# A helical minibinder on the strands of a YcfA-like protein

The starting design was a 94-residue minibinder, with its first and fourth helices laid against the strands of a YcfA-like protein from Thermaceae.

Target sequence, possibly one domain of the protein: MDGREELLARVRARVARCSWDEFLDLAEAYGFSLHVGKGSRRRLSHKSGLVVSVHEPHPRSKPVHPEAVKALLRAIERLEDET

Starting binder sequence: SGEEFREAFEDRLDEMAREAARSPAFRRRFYRVAEAMARRFLGPAAEEALRKYEEAERAELGPGELAAQLALFMMEIVDDSDEEDLREFYREYL

This is the structural model for those sequences.
Amino acid sequence: MDGREELLARVRARVARCSWDEFLDLAEAYGFSLHVGKGSRRRLSHKSGLVVSVHEPHPRSKPVHPEAVKALLRAIERLEDET
Amino acid sequence: SGEEFREAFEDRLDEMAREAARSPAFRRRFYRVAEAMARRFLGPAAEEALRKYEEAERAELGPGELAAQLALFMMEIVDDSDEEDLREFYREYL
Repeated sequence: MDGREELLARVRARVARCSWDEFLDLAEAYGFSLHVGKGSRRRLSHKSGLVVSVHEPHPRSKPVHPEAVKALLRAIERLEDET
Repeated sequence: SGEEFREAFEDRLDEMAREAARSPAFRRRFYRVAEAMARRFLGPAAEEALRKYEEAERAELGPGELAAQLALFMMEIVDDSDEEDLREFYREYL
């Protein structure tokens, strides 16, 4: 299992407790770029056309909202299915 | 709520961007939606903003990258614009 697949498995197992750093590490490993929006809003884009919206948690000790984590996981699943 | 609507708007833009990545005909439609949105919400600034995407196309970005950039452009307009105006635009174009 390569390093990004291991990270994917870890995040899948802990959707409710995904940290911002883990979320970004996973996104970067799958080719997403981060874009800063207003306030806490962030967006991840991929060259395939996928975009994922998320709020950066404040304080950063809080987990990423589980629905945003699920959205990133679905996006990665689409990428894997298309390749 | 207004927050829920903006999320739905962005979800729709993401759906359209994925289709635009795969279909040249749909990509032309998507670009026209972006043009309409820029002109509606940015007024005189619209043409300068749109010029960036013409330049990106000349730089030979892949169709998916162009689609994602158009979607991000429109999502920033969603962030900055009045909800009632966004709902009217959505009904007309999306």

Every structure and every statement about binding here comes from computation, and none from experiment.

On helix 1, the binder's E10 formed a salt bridge with target R43 and a hydrogen bond with target S53, while D14 and R18 met target V51 and L50. Helix 4 ran from E65, beside the target's K47 loop, through A68, L72 and M75, to D79 and D80, which faced the target's basic K38, R41 and R43.

## The surface around target G49, L50 and V51

We began with A68L/M75A, both on helix 4. A68 had rested against target G49, and M75 against target R43 and V51. Predicted binding was reduced, and the starting design stayed. The mutant could not be placed reliably. Leucine may have crowded a close approach, or alanine may have left a hollow where methionine had been.

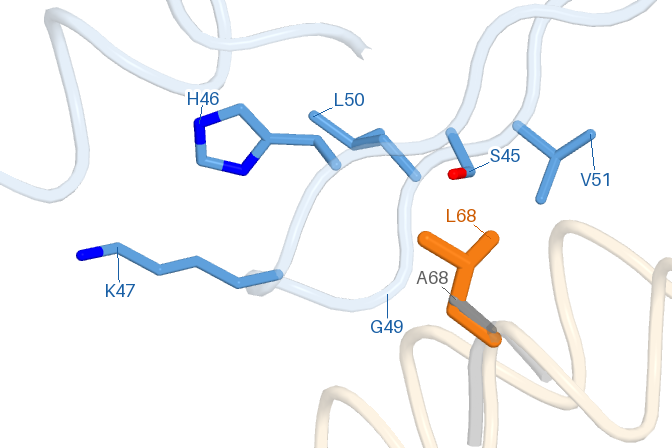
A68L is overlaid on the earlier pose near target G49 and V51, with the old side chain gray, the new one orange and target residues blue. Dashes in these pictures mark polar contacts in a single prediction; the text follows the consensus of the predictions, so the two can differ.

R18W replaced a helix 1 arginine that leaned on target L50 and lay near the like charge of target R78. This mutant ranked lower, with no trustworthy binding arrangement. Removing a repulsion might seem helpful, but a broad, rigid ring perhaps fitted less well than arginine's flexible chain.

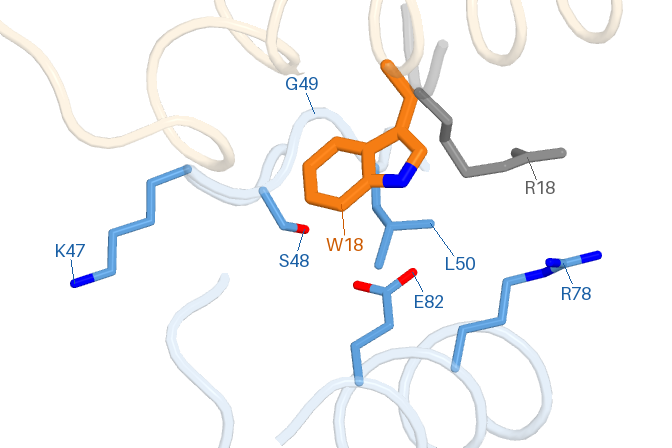
R18W is superimposed on the earlier pose beside target L50 and R78.

Next came D14A/G64R. D14 had hydrogen-bonded to the backbone of target V51, and G64, on helix 4, had skimmed the target from H46 to G49. Predicted binding was greatly improved, and this became the best design so far. A14 only brushed target V51, while R64 lay against target S48. The binder's E7 took up a salt bridge with target R41 as D79 gave one up, D79 bonded to the backbone of target K38, and L72 reached target S45. Sparing an aspartate the cost of partial burial could explain the gain, although neither mutation was tested alone.

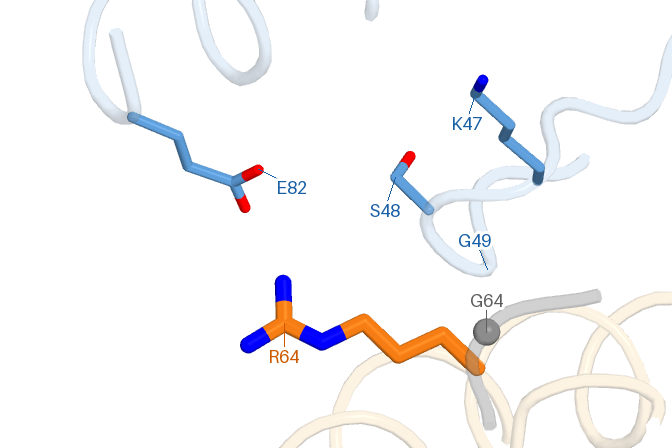
G64R is shown with target K47, S48 and G49.

## The basic patch and the flank of helix 1

D79W altered a helix 4 residue that paired with target R43 and touched both the side chain and backbone of target K38. It was predicted to be severely damaging. No dependable pose emerged, plausibly because tryptophan brought bulk and no negative charge to a tight, positive site.

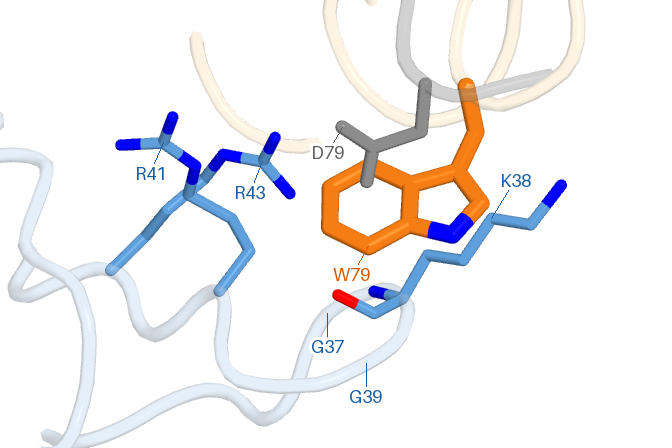
D79W is laid onto the earlier pose among target K38, R41 and R43.

E7R/R22E/A45R reversed charges on helix 1, where E7 had paired with target R41 and R22 with target E82. A45, on helix 3, had no lasting target contact. Predicted binding was essentially unchanged, and the mutations were not kept. R7 grazed target H55, E22 sat near the like charge of target E82, and R45 stayed out of contact. The lost salt bridges were apparently dispensable, unless offset by the binder's A14 settling against target V51.

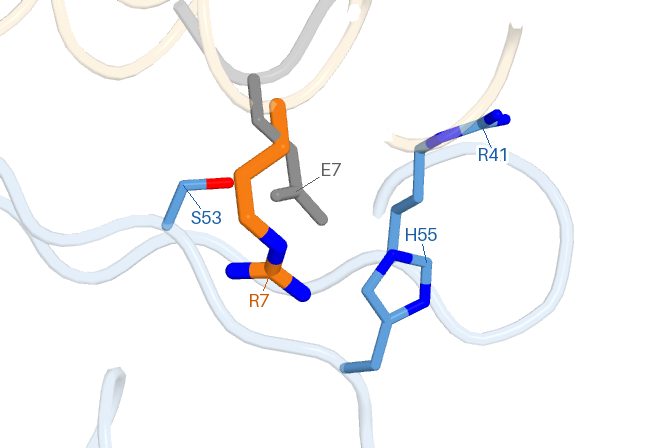
E7R appears alongside target R41, S53 and H55.

E7K/A21P again changed the partner of target R41, along with a helix 1 alanine that lightly touched target S48 and G49. The mutant underperformed in silico. K7 rested on target S53, P21 had no stable contact, and the binder's R6 came near the positive target R41, although D79 regained its bridge there. Since a positive residue at position 7 had just been tolerated, the likelier culprit was proline, which disrupts helical hydrogen bonding.

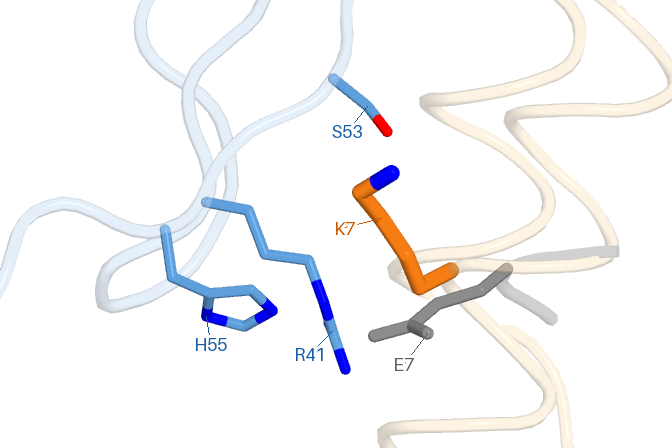
E7K is shown near target R41, S53 and H55.

E7V/E10K changed both E7, still paired with target R41, and E10, which engaged target R43 and S53. Predicted binding was sharply reduced, and the binder's placement became uncertain. Lysine at position 10 would face an arginine where glutamate had attracted it. That seemed the stronger explanation, though valine's share was not isolated.

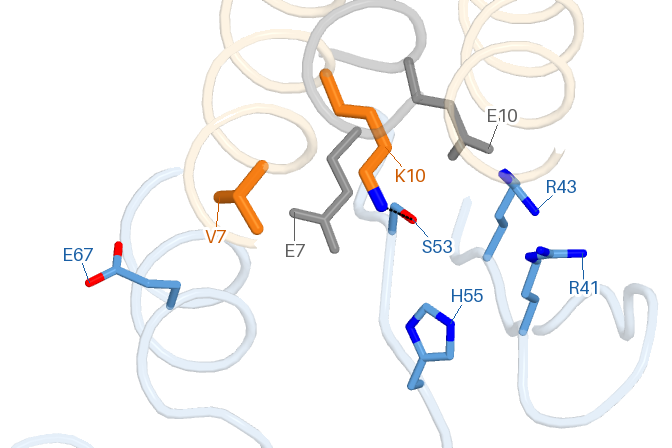
E7V and E10K are drawn with target R41, R43, S53 and H55.

## Beside the target's K47 and S48 loop

A17S added a hydroxyl to a helix 1 residue that just reached target G49. It was predicted to be advantageous and was carried forward. S17 hydrogen-bonded to the backbone of target G49, and the binder's A14 nestled against target V51. Serine probably suited this spot because it could satisfy a backbone polar group while adding little volume.

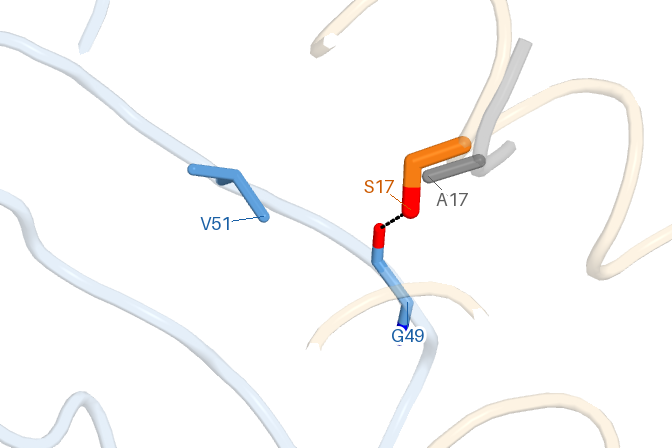
A17S is shown next to target G49 and V51.

S23D/V33I/R64G combined mutations in a binder loop and helix 2, neither in sustained contact with the target, with a return to glycine where R64 lay on target S48. This mutant ranked higher and became the best design so far. D23 and I33 remained off the interface, and G64 skimmed the target loop again. The binder's D80 gained a salt bridge with target K38, while E3, A14 and L72 lost contacts with target H55, V51 and S45, respectively. These shifts did not clearly explain the gain. Still, R64 was evidently unnecessary here, which pointed toward D14A as the useful part of the earlier pair.

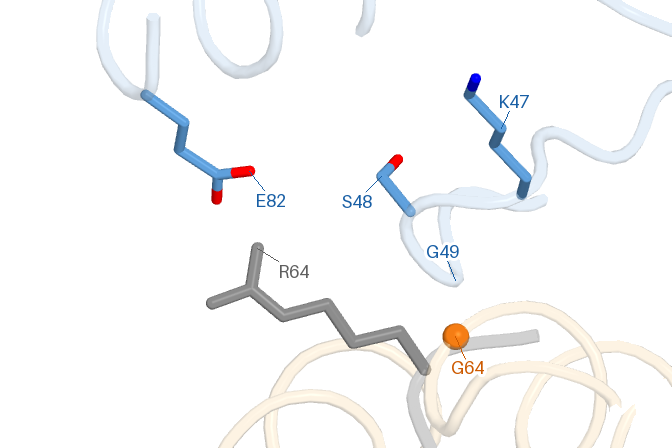
R64G is shown beside target K47, S48 and G49.

## Target R43 and its neighbours

E10D/A68D/L72Q touched both contacting helices. E10 had bound target R43 and S53, A68 had lain lightly over target S45, H46, G49 and V51, and L72 had rested on target H35 and R43. The mutant fared far worse in silico and yielded no reliable complex. A shorter reach at 10, a buried charge at 68 or the loss of nonpolar surface at 72 could each have contributed.

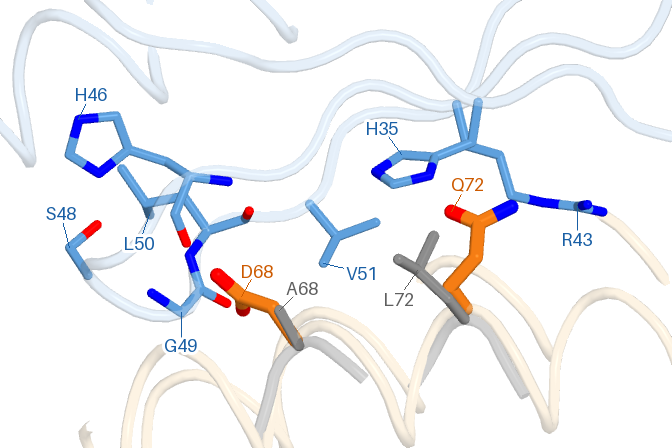
A68D and L72Q are overlaid on the earlier pose near target H35, R43, G49 and V51.

D79E lengthened, by one methylene, the aspartate that lay against target K38 and paired with target R43. Predicted binding was greatly reduced. E79 kept those contacts and added others with target G37 and the K38 backbone. Elsewhere, however, the binder's S17 lost its hydrogen bond to target G49, M75 lost its backbone hydrogen bond to target R43, and R6 approached target R41. The longer side chain may have nudged the whole binder out of position, so keeping the charge was not enough.

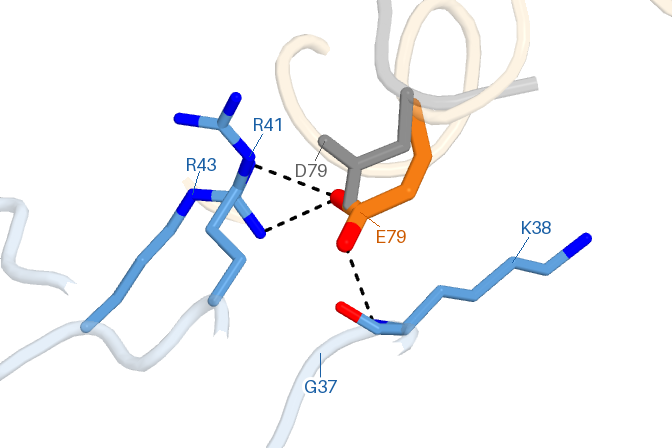
D79E is drawn with target G37, K38, R41 and R43.

Q69D/M75A/D79E lay entirely on helix 4. Q69 had no persistent target contact, M75 covered target R43 and V51, and D79 met target K38 and R43. This combination ranked much lower. D69 stayed clear, and A75 touched target R43 but no longer V51. E79 bridged to target R41 and R43, and the binder's E76 also paired with target R43, while E10 lost its bond to target S53. D79E had been costly alone, so the other mutations' effects remained unclear.

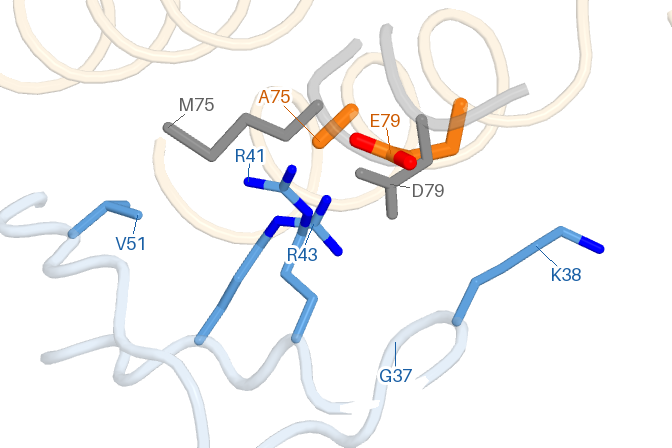
M75A and D79E are shown with target K38, R41, R43 and V51.

E3D shortened a glutamate near the start of helix 1, which by then paired with target R41. It was predicted to be tolerated, without benefit, and E3 stayed. D3 had no regular target contact, again suggesting that salt bridges at this edge mattered little.

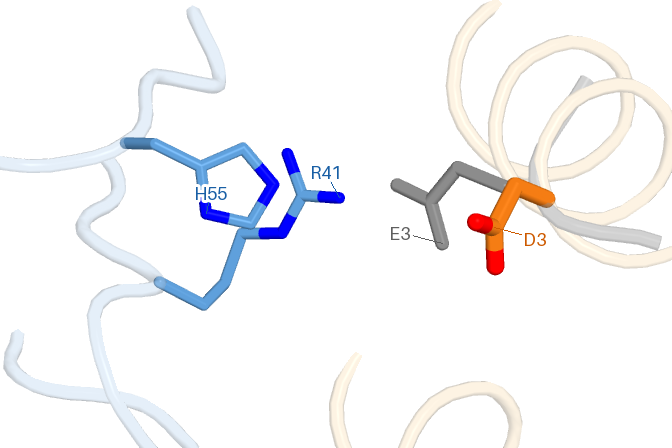
E3D appears near target R41 and H55.

## Helix 4 over target V51 and the loop

A71D replaced an alanine that glanced off target V51. Predicted binding was severely reduced, and no credible pose was found. A carboxylate beside valine would probably lose its surrounding water without gaining a partner. Even a light contact could thus mark a demanding position.

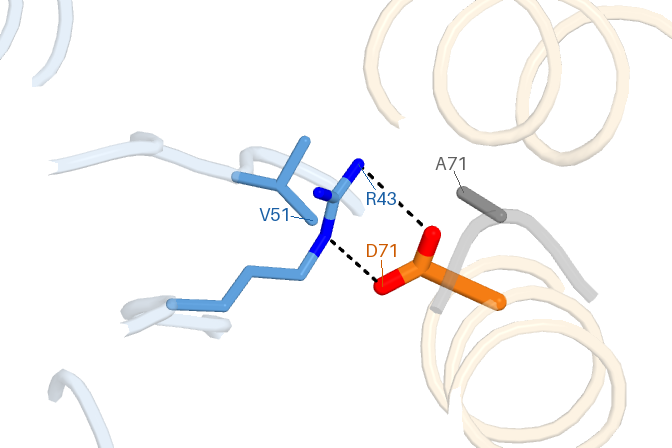
A71D is superimposed on the earlier pose by target R43 and V51.

G64Y/D79Q changed the glycine skimming target H46 to G49 and the aspartate engaging target K38 and R43. The mutant underperformed by a wide margin in silico, with its placement unresolved. Glutamine is both longer than aspartate and uncharged, so a loss would fit the other results at 79. Tyrosine may have contributed, although arginine had shown that position 64 could hold a large residue.

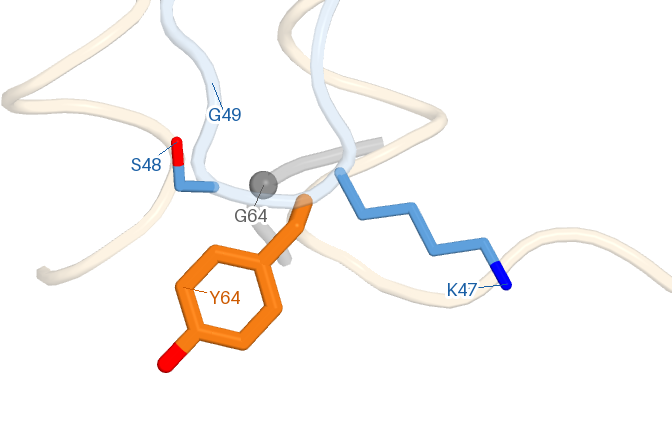
G64Y is shown beside target K47, S48 and G49.

A68K put a long, charged side chain where alanine had lightly met target S45, H46, G49 and V51. It ranked lower and was not kept. K68 hydrogen-bonded to target S45 and pressed against target H46 and G49. Despite some new contacts along helix 1, the binder's E65 no longer rested on target K47, and D80 lost its bridge to target K38. The extra bulk may have shifted helix 4, in keeping with the other mutants that enlarged this position.

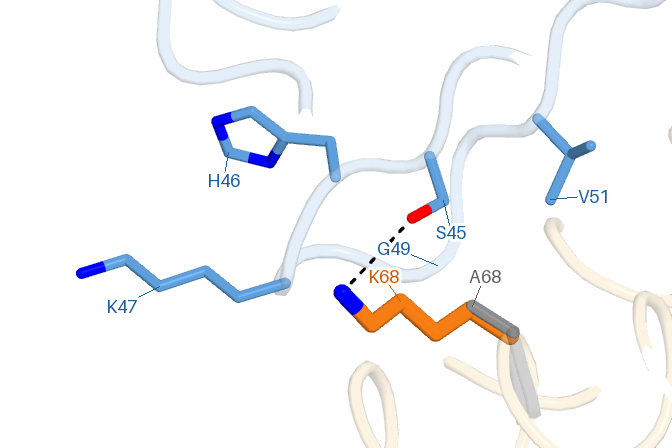
A68K is drawn with target S45, H46, G49 and V51.

## What the predictions favor on this target

The best design overall carried D14A/A17S/S23D/V33I, with glycine restored at 64. It ranked far higher than the start, and its interface was predicted with confidence.

Final binder sequence: SGEEFREAFEDRLAEMSREAARDPAFRRRFYRIAEAMARRFLGPAAEEALRKYEEAERAELGPGELAAQLALFMMEIVDDSDEEDLREFYREYL

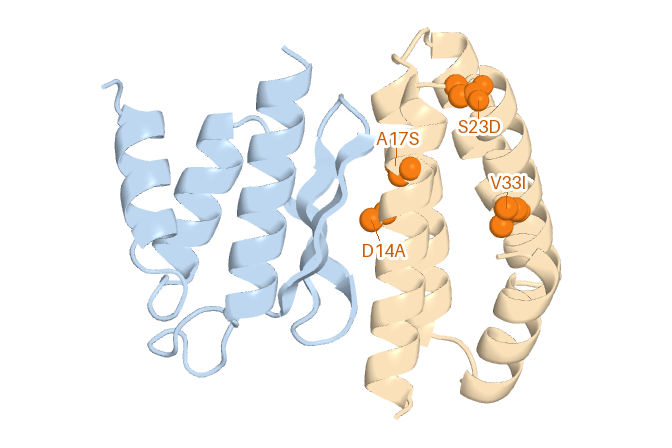
The whole final complex shows the target in pale blue and the binder in pale orange, with side chains that differ from the start as orange spheres.

The predictions favored acidic binder residues around target R43 and K38. Aspartate at 79 had the clearest support, since even glutamate was damaging. E10 and L72 also appeared worth keeping, as did M75 across target R43 and V51, although these were changed only in combinations. The binder's D80 and E65 completed the interface at target K38 and K47.

Facing target G49 and V51, the predictions favored small side chains: serine at 17 for its backbone hydrogen bond, alanine at 68 and 71, and probably alanine at 14. Arginine suited position 18 better than tryptophan, while outlying salt bridges from 3, 7 and 22 seemed negotiable. They argued against extra bulk at 18, 68 or 79, an acid at 71 and, less certainly, a positive charge at 10 or a proline within helix 1.